# Antibody Fv variants against Immunity protein 50

The target was Immunity protein 50 from Gammaproteobacteria. Its binding site spanned strands rich in acidic and aromatic residues, the neighboring loops and a helix near the N-terminus.

Target sequence: MNWREMDLFRGIDLNDSFVLGWHSEDDRLVFDLEMSIWPESEYYHAPKEREYTCYRRGTLIFEGFKSVKGLLPMAEARSSNDASGEADYGNIDTLVIRPGSAQIIGDFGSVEIAGGTCALSIST

Starting antibody Fv: VH: QVQLVQSGAEVKKPGASVKVSCKAFGYTFTLYIMHWVRQAPGQGLEWVGWIRPDSGRTRYAQKFQGRVTMTRDTSISTAYMELSRLRSDDTAVYYCARDVRSGYKDYFDYWGQGTMVTVSS VL: DIQMTQSPSSVSASVGDRVTIACQASQSLLDYLNWYQQRPGKAPQLLIYKASTLQSGVPSRFSGSGSGTDFTLTINSLQPEDFATYYCQQAPTSHKTFGGGTKLEIK

Every structure and effect reported here was computed, not measured. Numbering is sequential along each chain, and antibody residues are marked heavy or light. Each trial began from the parent sequence, the best design up to that point.

## Trial 1: heavy Leu31 to Val, heavy Gly103 to Pro, light Tyr32 to His

These mutations were predicted to strengthen binding greatly and were carried forward. In CDR-H1, heavy Val31 packed against target Arg50 and Glu51, which the leucine had only grazed. In CDR-H3, heavy Pro103 set its nonpolar ring against target Trp38, where glycine had lacked a stable partner. Light His32 lost most of the tyrosine's contact with target Arg4. The new packing probably outweighed that loss, although no mutation was tested alone.

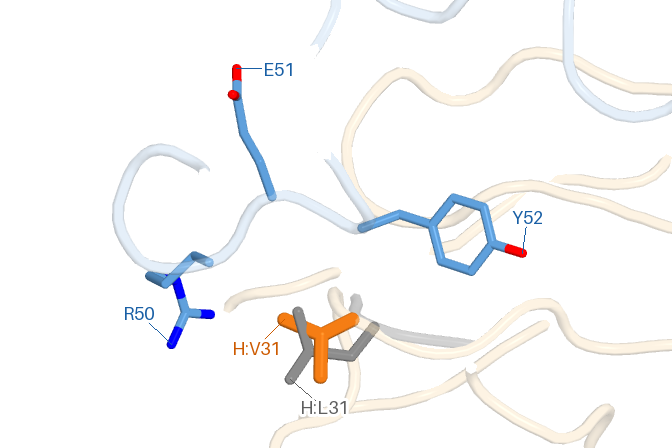
Heavy Leu31 to Val beside target Arg50, Glu51 and Tyr52, with the old side chain gray, the new one orange and target residues blue. Here and below, any dashes link polar atoms that lie close in one sampled model; only those that persist from model to model count as bonds in the text.

## Trial 2: heavy Ile33 to Met, heavy Trp50 to Ala, light Thr93 to His

This variant was predicted to bind far worse and was dropped. In the parent sequence, heavy Ile33 lay against target Tyr52 and heavy Trp50 against target Phe18, while light Thr93 made only marginal contact. The variant could not be placed reliably, so lost aromatic packing on Phe18 is only a plausible cause.

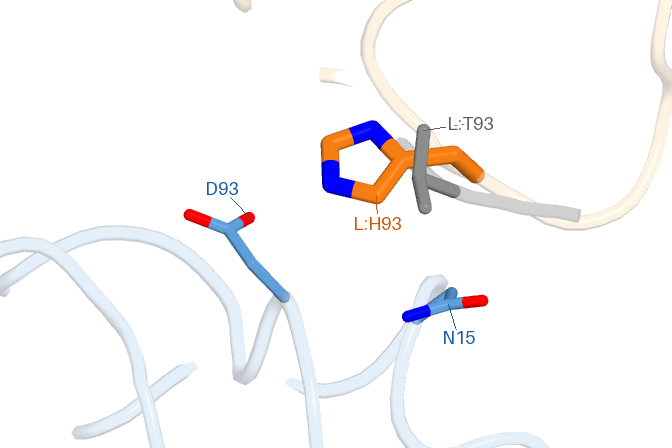
Light Thr93 to His near target Asn15 and Asp93.

## Trial 3: heavy Ser55 to Ile

Isoleucine here was predicted to weaken binding, so serine stayed. The backbone of heavy Ser55 had hydrogen-bonded to that of target Ala83, whereas isoleucine merely brushed target Glu34, Ala83 and Ser84. The branched side chain may have kept the two backbones apart.

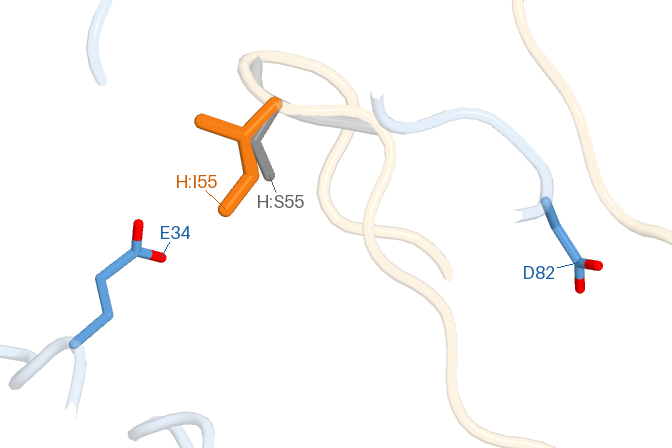
Heavy Ser55 to Ile near target Glu34 and Asp82.

## Trial 4: heavy Arg52 to Val, Arg57 to Asn and Pro103 to Lys

Predicted binding weakened sharply, and the parent sequence stood. Heavy Arg52 had formed a salt bridge with target Glu34, and heavy Arg57 with target Glu34, Asp82, Glu86 and Asp88. Heavy Pro103 had rested on target Trp38. No dependable complex emerged, but removing positive charge from this acidic patch probably contributed.

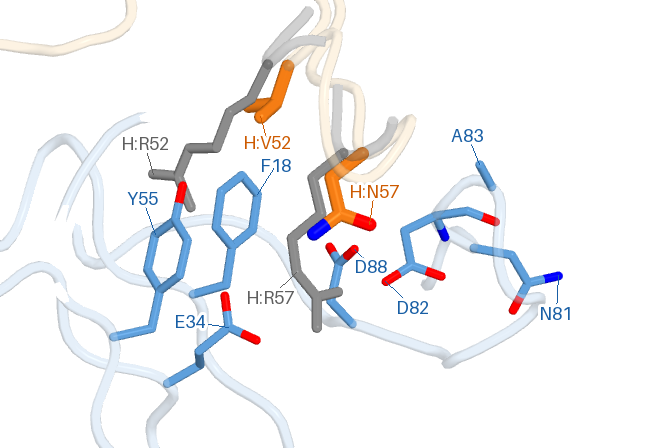
Heavy Arg57 to Asn and Arg52 to Val, overlaid on the parent pose, near target Phe18, Glu34, Asp82 and Asp88.

## Trial 5: heavy Thr30 to Asp, Arg52 to Asn and Asp54 to Glu

The combination was predicted to bind much worse and was discarded. Heavy Thr30, Arg52 and Asp54 had hydrogen-bonded to the target backbone at Arg50, Asp16 and Tyr52, respectively. The new contacts were uncertain, though a more negative antibody surface would be expected to suit this acidic site poorly.

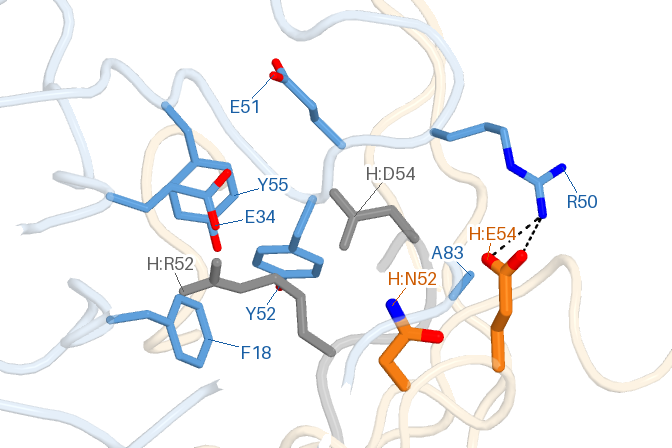
Heavy Arg52 to Asn and Asp54 to Glu near target Glu34, Glu51, Tyr52 and Tyr55.

## Trial 6: light Pro92 to Tyr

This CDR-L3 mutation was predicted to strengthen binding greatly and entered the parent sequence. Tyrosine kept the position's backbone hydrogen bonds to target Arg4 and Asn15, and added packing on Arg4 and a hydrogen bond to target Asn2. Its long, polar-tipped aromatic side chain apparently reached N-terminal surface that proline could not. Heavy Arg59 also gained packing on target Asn91, and light Ser94 on target Asn15.

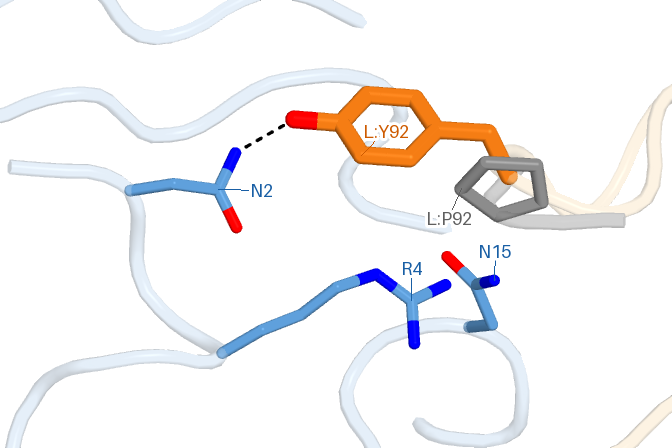
Light Pro92 to Tyr with target Asn2, Arg4 and Asn15.

## Trial 7: heavy Ile33 to Val, heavy Arg52 to Tyr, light His95 to Arg

The variant was predicted to bind better and became the parent sequence. Heavy Val33 preserved the packing on target Tyr52. Heavy Tyr52 gave up the arginine's salt bridges, but hydrogen-bonded to target Asp16 and lay against target Asp16, Phe18 and Tyr52. Light Arg95 formed a salt bridge with target Asp107, whereas histidine had hardly reached the target. Elsewhere, heavy Tyr104 gained contacts with target Trp3 and Gly11. Both aromatic fit and the new charge pair may have helped.

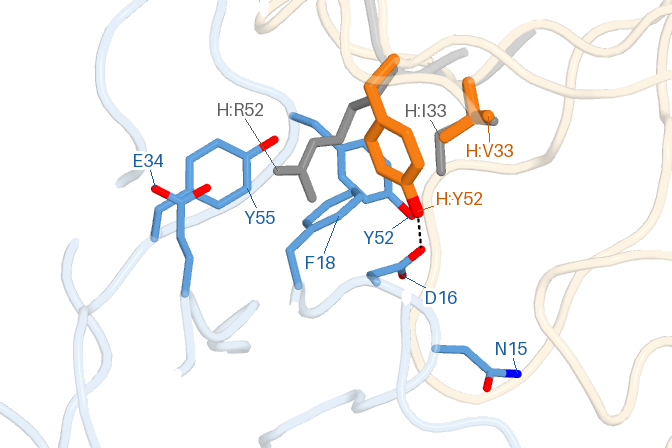
Heavy Arg52 to Tyr and Ile33 to Val with target Asp16, Phe18, Glu34 and Tyr52.

## Trial 8: heavy Arg57 to Tyr

With tyrosine here, the antibody was predicted to bind far worse, so arginine was retained. Heavy Arg57 had packed on target Phe18 and paired with target Glu34, Asp82, Glu86 and Asp88. Although the variant had no reliable placement, this single change suggested that a neutral ring could not replace a positive charge among those carboxylates.

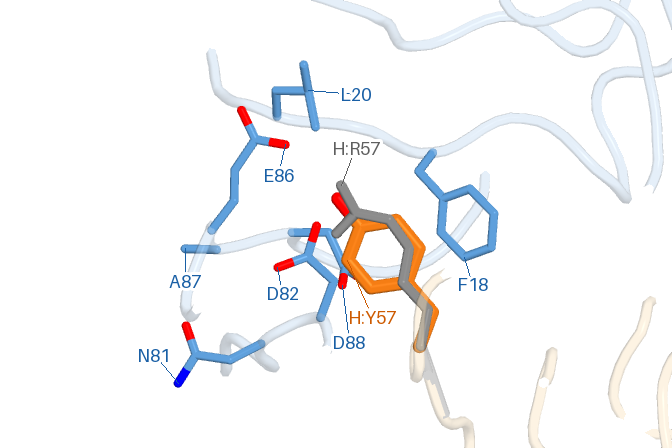
Heavy Arg57 to Tyr, overlaid on the parent pose, near target Phe18, Asp82, Glu86 and Asp88.

## Trial 9: heavy Arg101 to Tyr, light Thr93 to Asn, light Ser94 to Thr

Together these were predicted to weaken binding severely, and none was kept. Heavy Arg101 had hydrogen-bonded to the backbone of target Glu51 and Tyr52. Light Thr93 had packed on target Asp93, and light Ser94 had hydrogen-bonded to target Asn91. Without a trustworthy model of the variant, the loss could not be traced to one position.

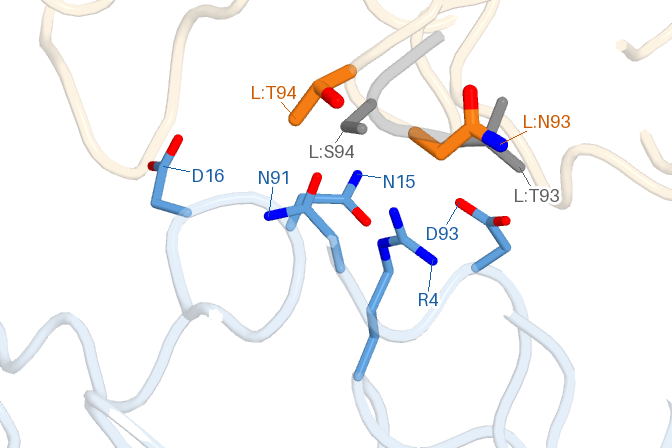
Light Ser94 to Thr and Thr93 to Asn, overlaid on the parent pose, near target Asn15, Asn91 and Asp93.

## Trial 10: light Ser94 to Tyr

Much weaker binding was predicted, and serine remained. Tyrosine spread across target Asn91, Ile92 and Asp93 but lost the serine's hydrogen bond to Asn91. Heavy Trp50 came away from target Phe18, heavy Arg57 lost its salt bridge to target Glu86, and heavy Arg59 traded target Asp93 for Asp88. The added bulk seemed to disturb the adjoining heavy-chain interface.

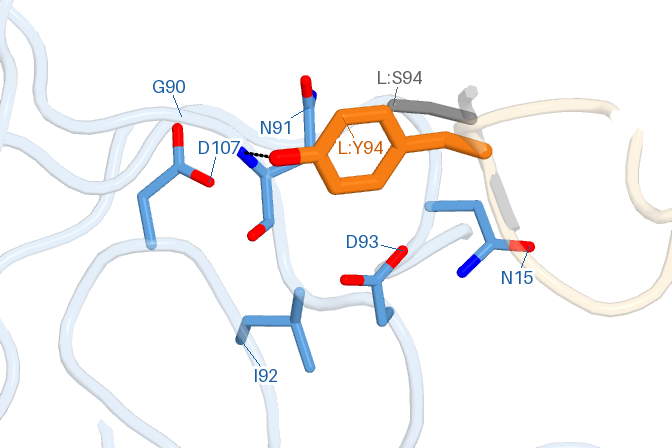
Light Ser94 to Tyr with target Asn91, Ile92 and Asp93.

## Trial 11: heavy Tyr52 to Asn, Pro103 to Arg and Tyr104 to Arg

This variant was predicted to bind far worse and was set aside. Heavy Tyr52 and Pro103 had packed on target aromatic rings. Heavy Tyr104 had nestled against target Trp3, Ile12 and Asp13 while hydrogen-bonding to the backbone of target Phe9, Gly11 and Ile12. The new arrangement was unresolved, but extra positive charge apparently did not compensate for the lost rings.

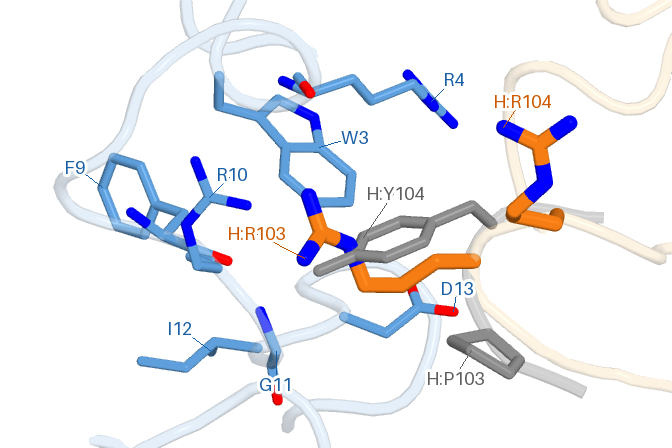
Heavy Tyr104 to Arg and Pro103 to Arg, overlaid on the parent pose, near target Trp3, Phe9, Ile12 and Asp13.

## Trial 12: heavy Ser55 to Tyr, heavy Arg101 to Gly, light Arg95 to Lys

These changes were predicted to weaken binding greatly and were not adopted. Heavy Ser55 had engaged target Ala83, heavy Arg101 target Glu51 and Tyr52, and light Arg95 target Asp107. The modeled complex was too uncertain to interpret. Crowding at heavy 55 and the missing side chain at heavy 101 were both possible causes.

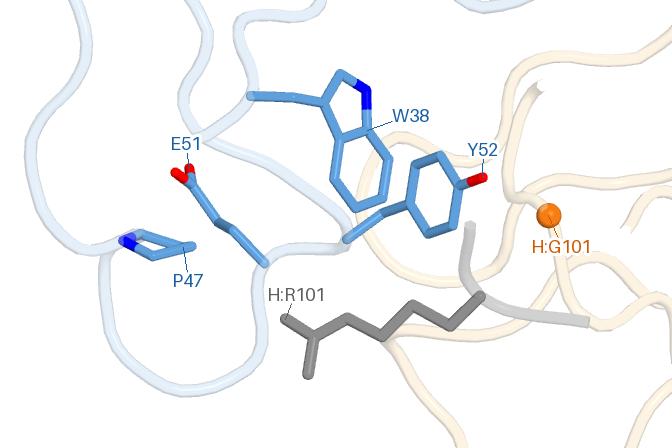
Heavy Arg101 to Gly, overlaid on the parent pose, near target Trp38, Pro47, Glu51 and Tyr52.

## Trial 13: heavy Tyr52 to Arg

Restoring arginine was predicted to weaken binding, so tyrosine stayed. Arginine formed a salt bridge with target Glu34 and hydrogen bonds to target Tyr55 and the Asp16 backbone. However, it lacked the tyrosine's packing on Asp16, and heavy Arg57 stopped packing on target Asp88. This isolated comparison suggested that the ring's fit mattered more here than charge.

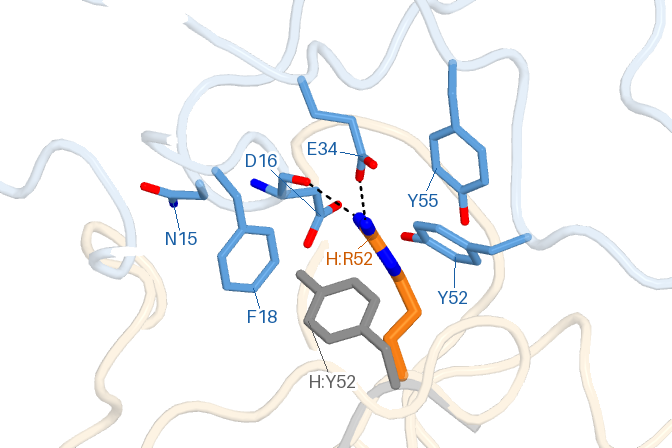
Heavy Tyr52 to Arg with target Asp16, Phe18, Glu34 and Tyr55.

## Trial 14: heavy Val31 to Ala, Val33 to Ile and Tyr52 to Ile

The variant was predicted to bind worse, leaving the parent sequence unchanged. Heavy Ala31 only skimmed target Arg50, where valine had packed, while heavy Ile33 still met target Tyr52. Heavy Ile52 kept contact with target Phe18 and Tyr52 but lost the hydrogen bond and packing with target Asp16. The losses at heavy 31 and 52 may both have contributed.

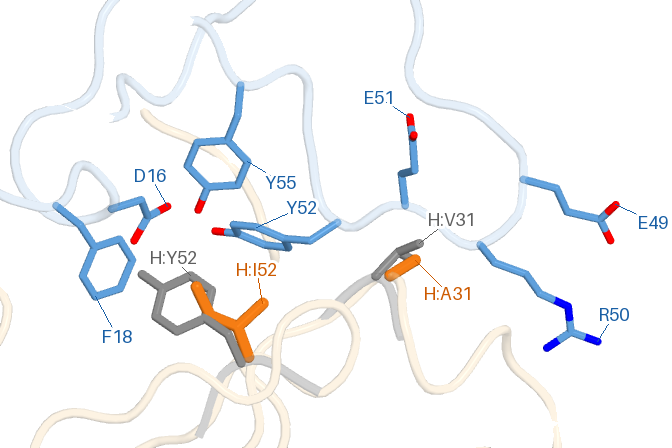
Heavy Tyr52 to Ile and Val31 to Ala with target Asp16, Phe18, Arg50 and Tyr52.

## Trial 15: heavy Gly56 to Ala, Arg101 to Leu and Pro103 to Ser

With these mutations the antibody was predicted to bind far worse, and the parent sequence was kept. Heavy Gly56 had sat at the fringe of target Asn81, Asp82 and Ala83. Heavy Arg101 had hydrogen-bonded to the backbone of target Glu51 and Tyr52, and heavy Pro103 had leaned on target Trp38. The variant's placement was uncertain, but a leucine side chain cannot form those hydrogen bonds and serine offers less nonpolar surface than proline, so either change may have contributed.

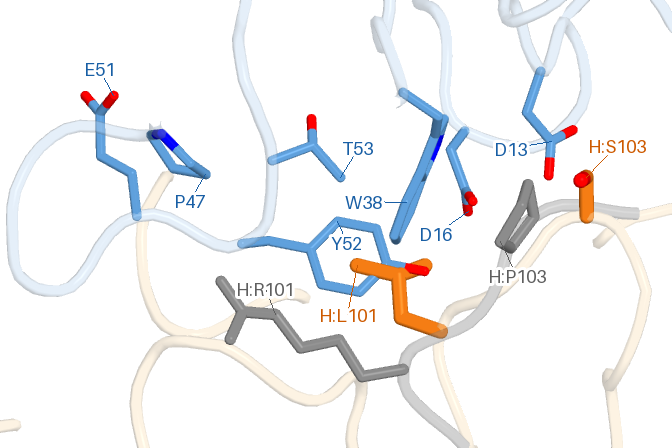
Heavy Arg101 to Leu and Pro103 to Ser, overlaid on the parent pose, near target Trp38, Pro47, Glu51 and Tyr52.

## The final design

The best design came from trial 7 and was predicted to bind far better than the start. It carried heavy Val31, Val33, Tyr52 and Pro103, with light His32, Tyr92 and Arg95.

Final sequence: VH: QVQLVQSGAEVKKPGASVKVSCKAFGYTFTVYVMHWVRQAPGQGLEWVGWIYPDSGRTRYAQKFQGRVTMTRDTSISTAYMELSRLRSDDTAVYYCARDVRSPYKDYFDYWGQGTMVTVSS VL: DIQMTQSPSSVSASVGDRVTIACQASQSLLDHLNWYQQRPGKAPQLLIYKASTLQSGVPSRFSGSGSGTDFTLTINSLQPEDFATYYCQQAYTSRKTFGGGTKLEIK

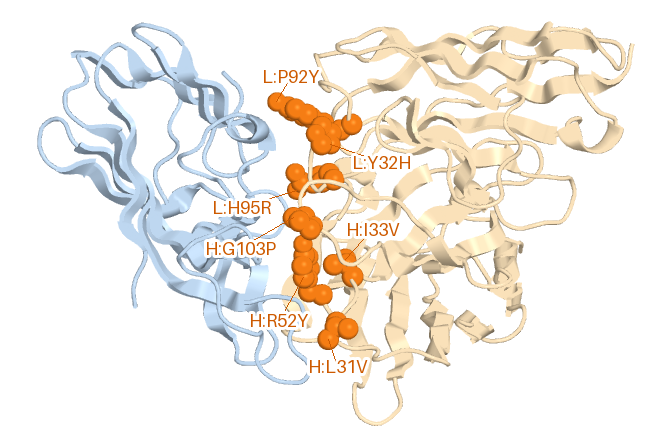
The final complex, with the target pale blue, the antibody pale orange and side chains that differ from the start as orange spheres.

## What this target wants from a binder

Single mutations gave the clearest guidance. The predictions favored arginine at heavy 57, facing target Glu34, Asp82, Glu86 and Asp88. They favored tyrosine, which both packs and hydrogen-bonds, at heavy 52 beside target Asp16 and Phe18, and at light 92 beside target Asn2 and Arg4. Small serines were preferred at heavy 55 and light 94.

Support was less direct for heavy Trp50 and Pro103 on target Phe18 and Trp38, heavy Val31 on target Arg50, heavy Arg101 and Tyr104 along the target's loop backbones, and light Arg95 at target Asp107, because these changed only in combination.

The predictions argued against neutralizing heavy 57, putting bulky side chains at heavy 55 or light 94, and trading well-fitted rings for positive charge simply because the target is acidic.